The target is the uncharacterized protein MJ0123 from Methanocaldococcus jannaschii: MKINENKKDIKDIVNEILISLNINESINIEIKPMKQKIASFSFKTKTLRLNKYVVENFDEELLHYIILHELIHFKIKSINHGIKFENELRNYFSKNECDEIELKIIQKLI

The starting binder is an antibody Fv, with heavy and light variable domains: VH: EVQLVQSGAEVKKPGESLKISCKGSGYTFTRSRIGWVRQMPGKGLEWMGIINPSDSTTRYSPSFQGQVTISADKSISTAYLQWSSLKASDTAMYYCARRQSGSPYGLYFDYWGQGTLVTVSS VL: QSVLTQPPSVSGAPGQRVTISCTGSSSNIGAGLFVHWYQQLPGTAPKLLIYGDNQRPSGVPDRFSGSKSGTSASLAITGLQSEDEADYYCQSSDGSGDYIVFGGGTKLTVL

Backbone model:
């Protein structure tokens, strides 16, 4: 089921992001078909869910962005994209890079 | 391992054009961005801009917008810095530097080229 | 003028500890943006020394350490050696993250 030889294991990507965000808690990772979302995080079960199509078809930068986005919400305990969320995200991607990545994500979903 | 190898030193006159290169090896070129940094003689480091070789999207420091062109040819793993008309004030060392896409700690340069000295004098 | 301010020079004797400061503002370091550090040995390209405030890449000795507090970051070098004589630069971004910003640099002299 390997897509290509250059792609990092999804668990390694998640672990790198957890470390850089200084999140010391263990989380569960689920990869499954999803119709309405590309990713989600359950605070109750500490589960990161990733859309199977996304994991299989998106490049590492897009995956990093998607995973980071969800894990920042976990770190700050908020679903809002306020100043706390933006400050965390800005450490990893410039504002222009976020815009570029989000456009690429939209384009790959249509 | 990871290497960025830059083109050799250049001696030019004001008004001449110039294109210098930065060839990456030991990694997947399109999975990283390439930044350009100027160091004037005896001075510090100045960020000029950055390119994503995978799609050629480019961003410039305000000080360098319209002054240089950054480009890449991903088929040969090479980034370029280019002037259409050099000035004496362009005399400096120019470094390329790699920034991994999706880096867990963000906006830093993990590998640097050896530098290209550009001397512009009458 | 650099947005990130470093002392122009620092000095220390072999075996001593020195620190190099990098002072920003509430819009960059004070907003929680990462600070990175580079070493530039005489006549050479910069080399990554510290990233993400306090992370050491493989091959960098643990006598180099980084920290950040308030609007300032600090590079500490313990057990100072003659080969540490170099220029040191901090680096962050502006508040938007679109622009890379280097400090003005600090020349370290080993006495």

The site is largely helical, with an acidic patch (E16, E60, E61) near S20 and H64, and a mostly polar stretch from R90 to K104. Binder residues are marked heavy or light, unmarked residues are the target's, and numbering is sequential along each chain. At the outset, CDR-H3 reaches E16, S20 and H64, heavy R33 and heavy R99 pair with E97, and the light chain lies along R90 to N96. Nothing here is measured: the structures are predictions, and every outcome is inferred from them. Each round modifies the best design so far, the incumbent, and is compared with it.

Round 1 tries heavy L107V/light G97A. The CDR-H3 leucine grazes R90, N91, Y92, S94 and E97, and the CDR-L3 glycine grazes R90 and S94. The result is a large predicted loss. The model finds no reliable placement for the binder, so there are no contacts to show which change is responsible.

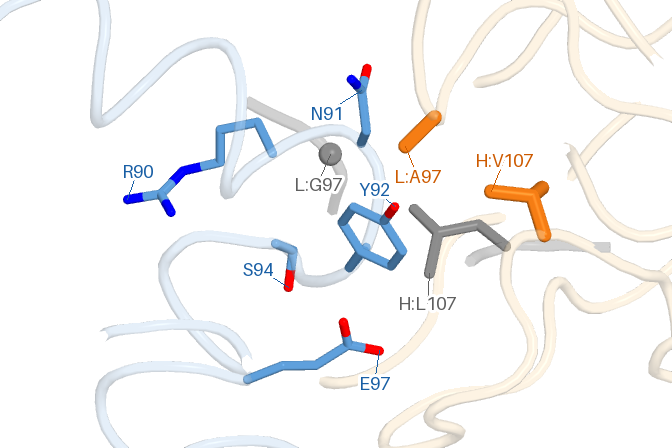
Heavy L107V/light G97A near R90, Y92 and E97, with old side chains gray, new ones orange and target residues blue. These views use one predicted model apiece and draw its polar contacts as dashes; a bond that most other predictions lack is treated as absent in the text.

In round 2, light D98Q replaces a CDR-L3 aspartate that hydrogen-bonds to N96 and the K95 backbone. The variant scores level with the incumbent and is not kept. Glutamine merely rests against K95, but new hydrogen bonds elsewhere, including heavy N52 to E100, may compensate.

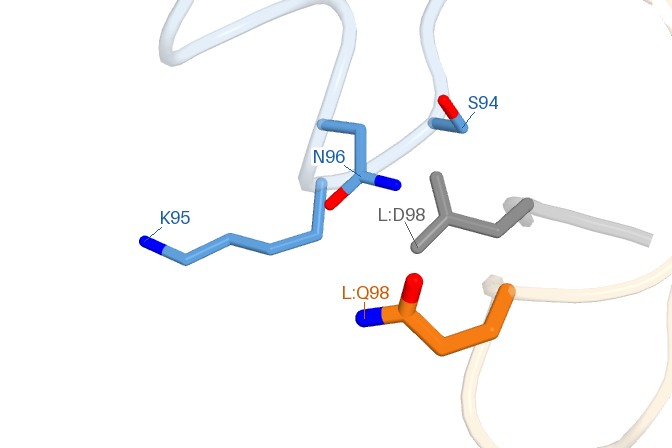
Light D98Q beside S94, K95 and N96.

Round 3, heavy P104G/light D98Q, repeats that change and also removes a CDR-H3 proline that lies against E16 and bonds through its backbone to S20. The pair is computed to be unfavorable. Glycine keeps the S20 bond but loses the E16 contact, while the glutamine hardly reaches the target. Since light D98Q alone is neutral, the glycine is the likelier cause, perhaps because it loosens the loop.

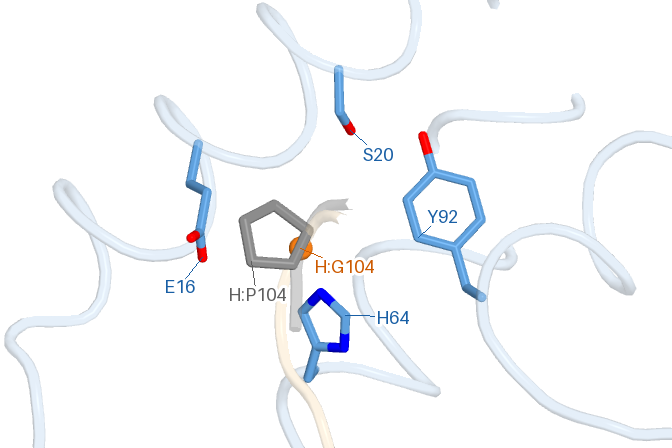
Heavy P104G with E16, S20, H64 and Y92.

Light G32N/S96E follows in round 4. The CDR-L1 glycine makes a backbone hydrogen bond to N91, and the CDR-L3 serine skims R90 and K95. This design scores slightly below the incumbent. Asparagine preserves the N91 bond and glutamate adds a backbone bond to R90, without a salt bridge. The small cost may arise elsewhere, as heavy R31 loses its pairing with E60 and heavy P104 its packing against E16.

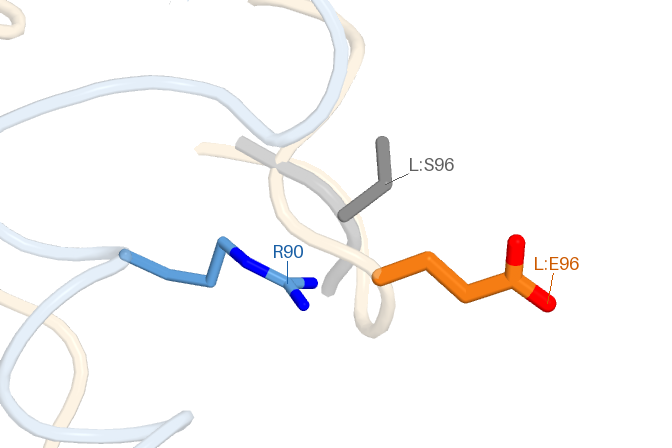
Light S96E next to R90.

Round 5 introduces heavy L107R/light L33Q, replacing the loosely engaged CDR-H3 leucine and a CDR-L1 leucine that leans on R90. A predicted gain makes this the incumbent. The arginine lies along Y92, F93 and S94, and the glutamine against N91. Long polar side chains plausibly suit this polar stretch better than leucines do, although neither change can be credited alone.

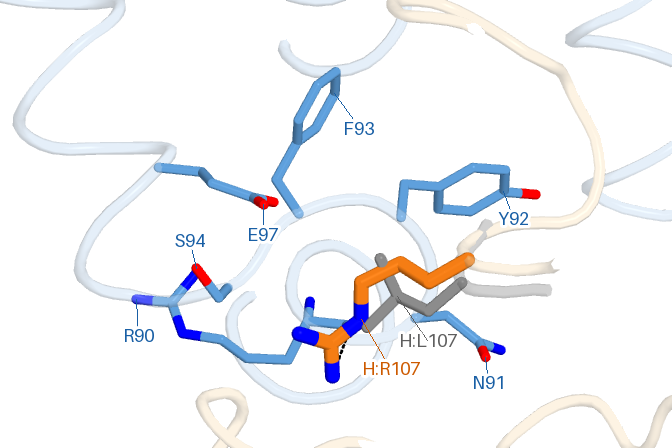
Heavy L107R facing Y92, F93, S94 and E97.

Round 6 makes heavy Y105T/R107Y in CDR-H3, where the original tyrosine contacts S20 and the arginine spans Y92 to S94. By the model, the variant is far less likely to bind. No dependable binding geometry emerges. Losing the ring over S20 or forcing a rigid one into heavy position 107 could each contribute.

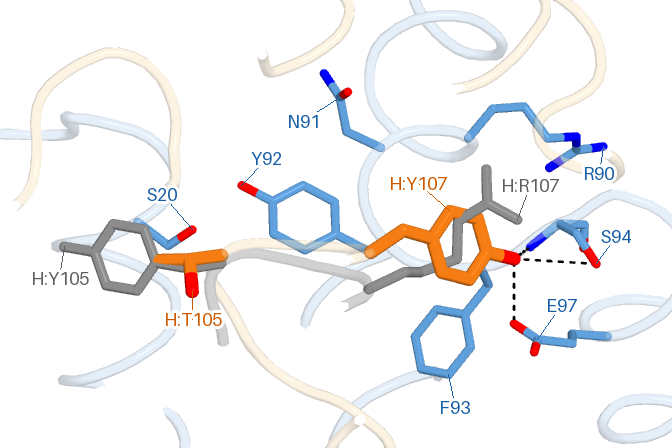
Heavy Y105T/R107Y with S20, Y92, F93 and S94.

In round 7, heavy P104E exchanges the proline resting on E16 for an acid. The change is computed to be neutral, and the proline stays. Glutamate still packs against E16 despite their like charges, and new contacts from heavy S103 to I17, S20 and H64 may offset the repulsion.

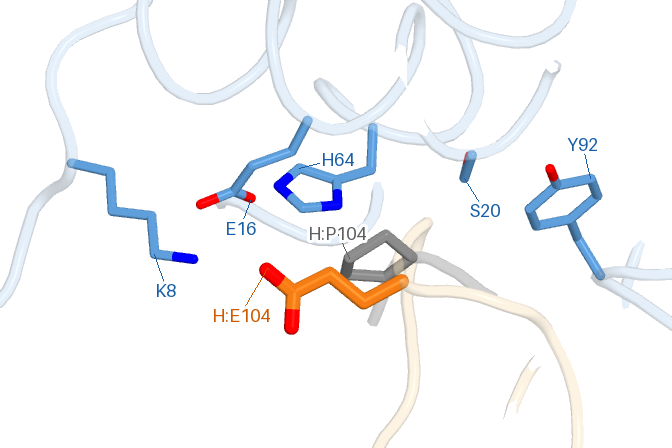
Heavy P104E among K8, E16, S20 and H64.

Round 8 tests heavy R31H/R107Y. The first arginine, in CDR-H1, only brushes E5 and E60, while the second covers Y92 to S94. The outcome is a predicted loss. Histidine finds no lasting contact, and the binder shifts, with the tyrosine meeting S94 and hydrogen-bonding to E97 but no longer packing against Y92 or F93. Together with round 6, this suggests that a ring fits heavy position 107 poorly, though neither round isolates it.

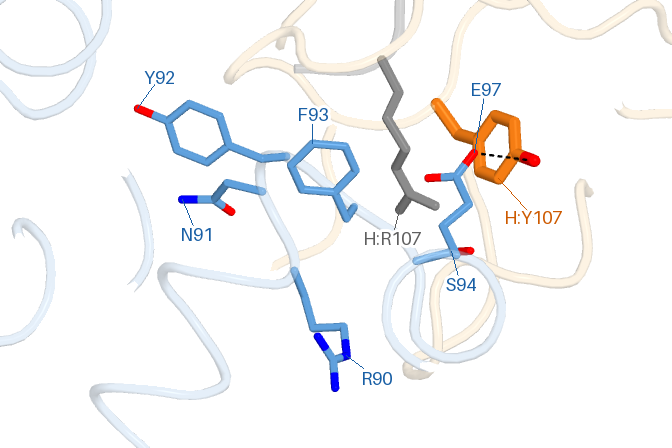
Heavy R107Y alongside Y92, F93, S94 and E97.

Heavy S103K, in round 9, lengthens a CDR-H3 residue at the fringe of H64 and Y92. The prediction is essentially unchanged, and the incumbent stands. Lysine makes a backbone hydrogen bond to H64 but no salt bridge, so its charge appears to go unused.

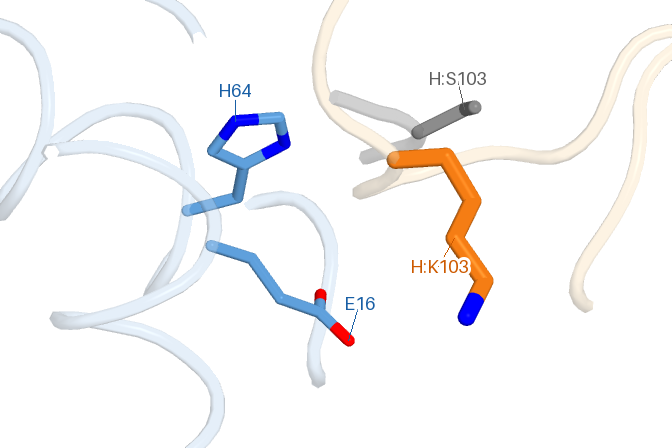
Heavy S103K near E16 and H64.

Round 10 brings heavy R33Y/D55Q. The CDR-H1 arginine forms salt bridges with E61, E97 and E100, and the CDR-H2 aspartate pairs with K104 while sitting close to the like-charged E100. The design scores below the incumbent. Tyrosine contacts E97 and hydrogen-bonds to E61, but glutamine scarcely meets E100 or K104. The loss may reflect giving up ion pairs at both positions with little in return from CDR-H2.

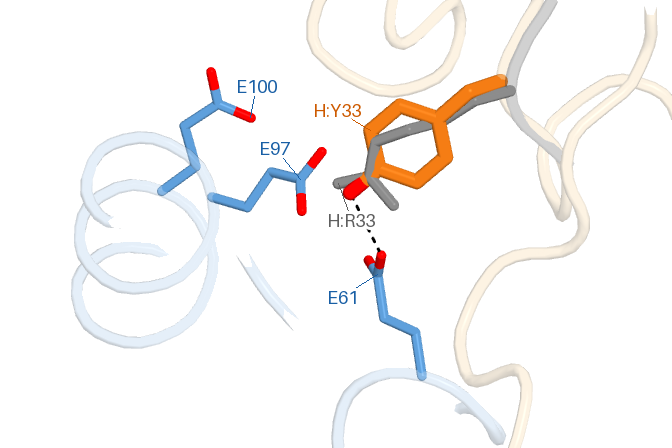
Heavy R33Y with E61, E97 and E100.

In round 11, heavy S101R replaces a CDR-H3 serine hydrogen-bonded to E61. The model finds binding about as likely as before, and serine is retained. Arginine forms salt bridges with D59 and E61 but also approaches K104, whose positive charge may cancel the benefit.

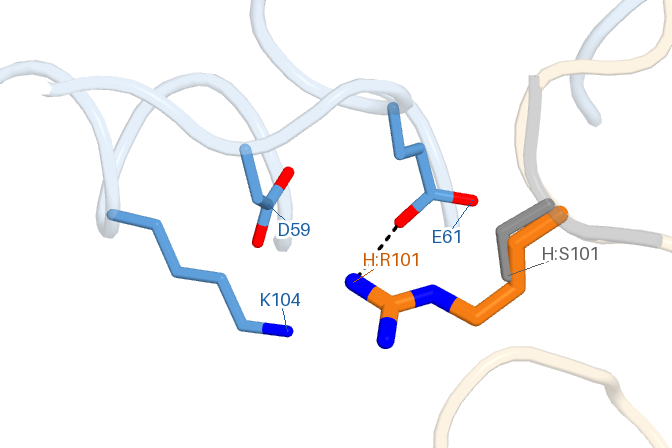
Heavy S101R amid D59, E61 and K104.

Round 12 applies heavy G102L to a CDR-H3 glycine whose backbone bonds to H64. With neither a predicted gain nor a loss, it is set aside. Leucine packs against K8 and H64 in place of that bond, apparently an even trade.

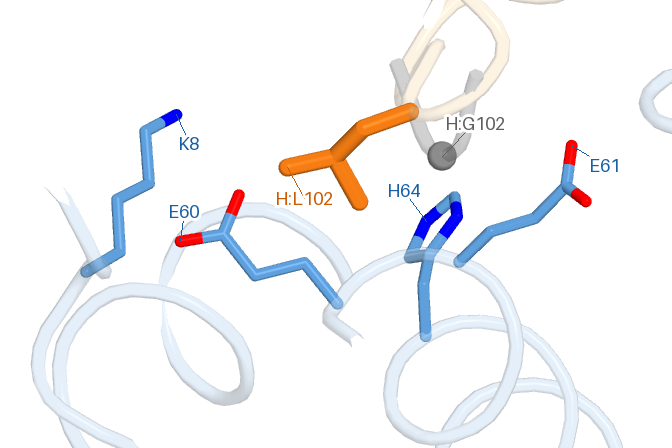
Heavy G102L beside K8, E60, E61 and H64.

Round 13 applies heavy G102R to the same H64-bonded glycine. This change is computed to be favorable and is carried forward. Arginine lies against I13 and E60 and forms salt bridges with E16 and E60. Because leucine brings no benefit here, the likely explanation is a positive charge with enough reach to engage the acidic patch.

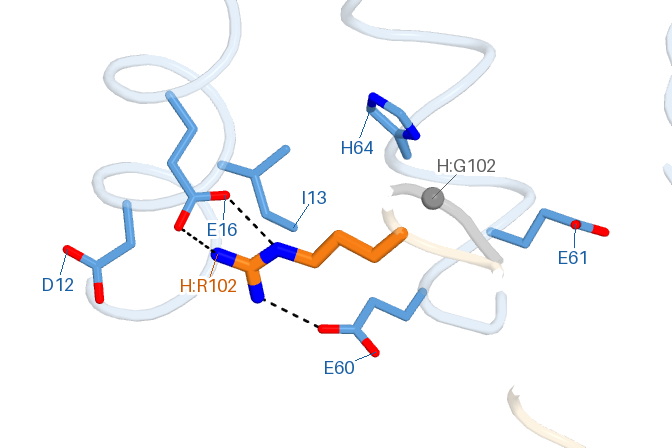
Heavy G102R with I13, E16, E60 and H64.

Heavy D55S/Y105F, in round 14, alters the aspartate between E100 and K104 and the tyrosine over S20. It scores slightly above the incumbent and succeeds it. Serine gives up the K104 salt bridge but hydrogen-bonds to E100, as heavy N52 now does, while phenylalanine covers I19 as well as S20. Relief of repulsion and added nonpolar contact are both plausible causes, and the round cannot separate them.

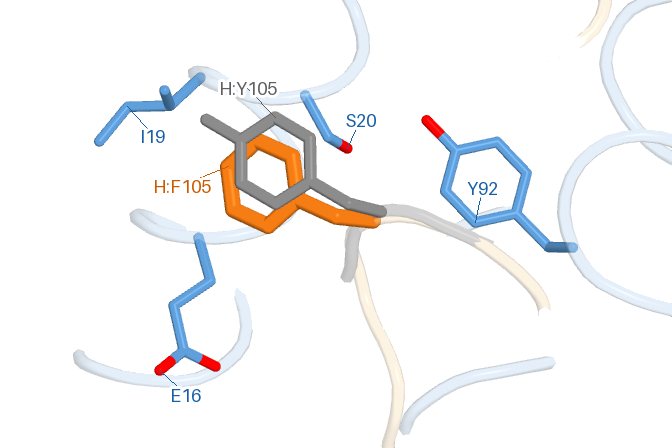
Heavy Y105F near E16, I19, S20 and Y92.

Round 15 examines heavy T57N/P104Y. The CDR-H2 threonine contacts E100, and the proline contacts E16 and bonds through its backbone to S20. The variant scores about the same and is not adopted. Asparagine stays on E100, while tyrosine spreads across I13, E16, I17, E60 and H64 and hydrogen-bonds to E60. Heavy R102, however, loses its I13 contact and E16 salt bridge, suggesting that the two side chains compete for one surface.

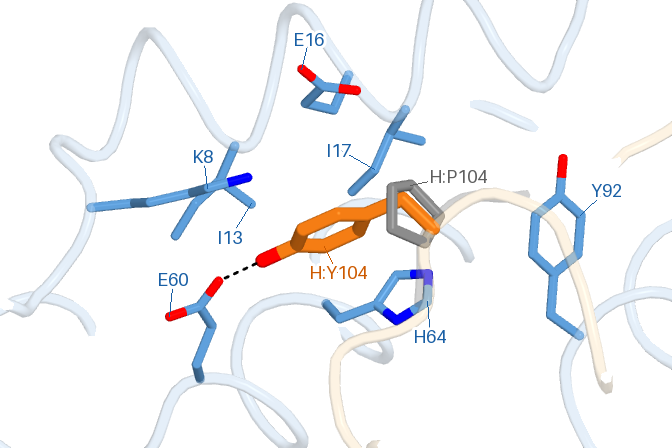
Heavy P104Y among I13, E16, I17, E60 and H64.

Round 16 makes heavy R33Y/R107Q, removing the arginine paired with E61, E97 and E100 and the one lying along Y92 to S94. By the model, this design is more likely to bind, and both changes are kept. Tyrosine rests on E97 and glutamine only skirts the surface, while heavy R59 gains a hydrogen bond to S94 and heavy T57 one to E100. The changed residues' own contacts do not explain the gain. It does show that tyrosine at heavy position 33, part of a predicted loss in round 10, is acceptable in a different setting.

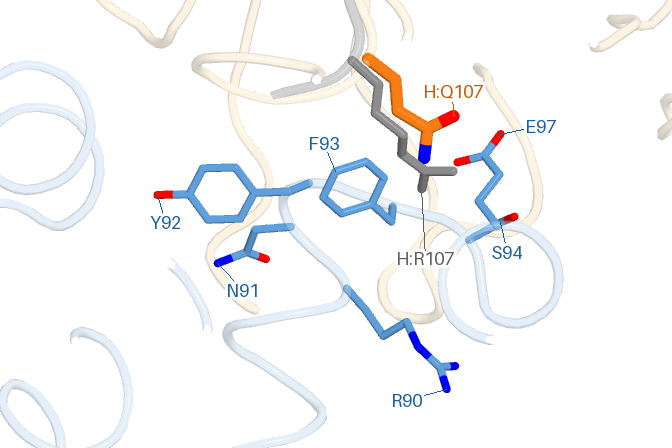
Heavy R107Q facing N91, Y92, F93, S94 and E97.

The best design comes from round 16 and scores far above the start, with a confidently predicted interface. It carries heavy R33Y/D55S/G102R/Y105F/L107Q and light L33Q: VH: EVQLVQSGAEVKKPGESLKISCKGSGYTFTRSYIGWVRQMPGKGLEWMGIINPSSSTTRYSPSFQGQVTISADKSISTAYLQWSSLKASDTAMYYCARRQSRSPFGQYFDYWGQGTLVTVSS VL: QSVLTQPPSVSGAPGQRVTISCTGSSSNIGAGQFVHWYQQLPGTAPKLLIYGDNQRPSGVPDRFSGSKSGTSASLAITGLQSEDEADYYCQSSDGSGDYIVFGGGTKLTVL

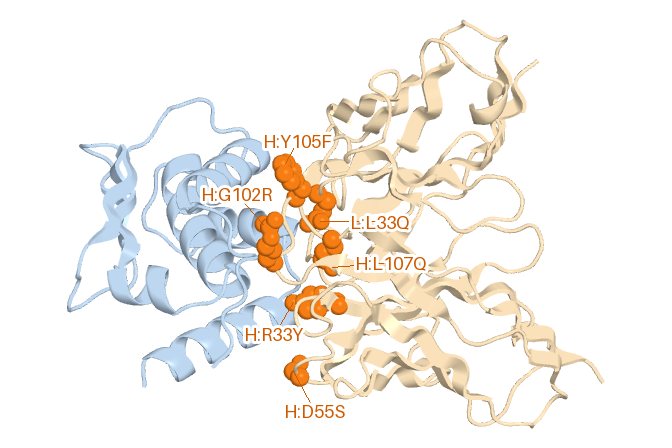
The whole final complex, with the target pale blue, the binder pale orange and side chains that differ from the start as orange spheres.

The predictions favor a binder that places positive charge selectively. The clearest case is arginine at heavy 102, reaching E16 and E60, the only gain traced to a single change. Heavy R59 and heavy R99, never varied, pair with E97, against which heavy Y33 packs. Around E100 the favored design uses small, neutral hydrogen-bonding residues at heavy 52, 55 and 57. It sets aromatic rings against I19 and S20 (heavy F105) and against S20, N91 and Y92 (light F34), and meets N91 with a glutamine at light 33. Heavy 107 seems to prefer a flexible polar side chain, though all the evidence there comes from paired changes.

With the same caution, the predictions argue against valine or tyrosine at heavy 107, threonine at heavy 105 and glycine at heavy 104. They also give no reward for added contacts as such: a charge that lands near K104, a lysine without a partner, or a ring that displaces a neighbor's salt bridge leaves predicted binding about where it was.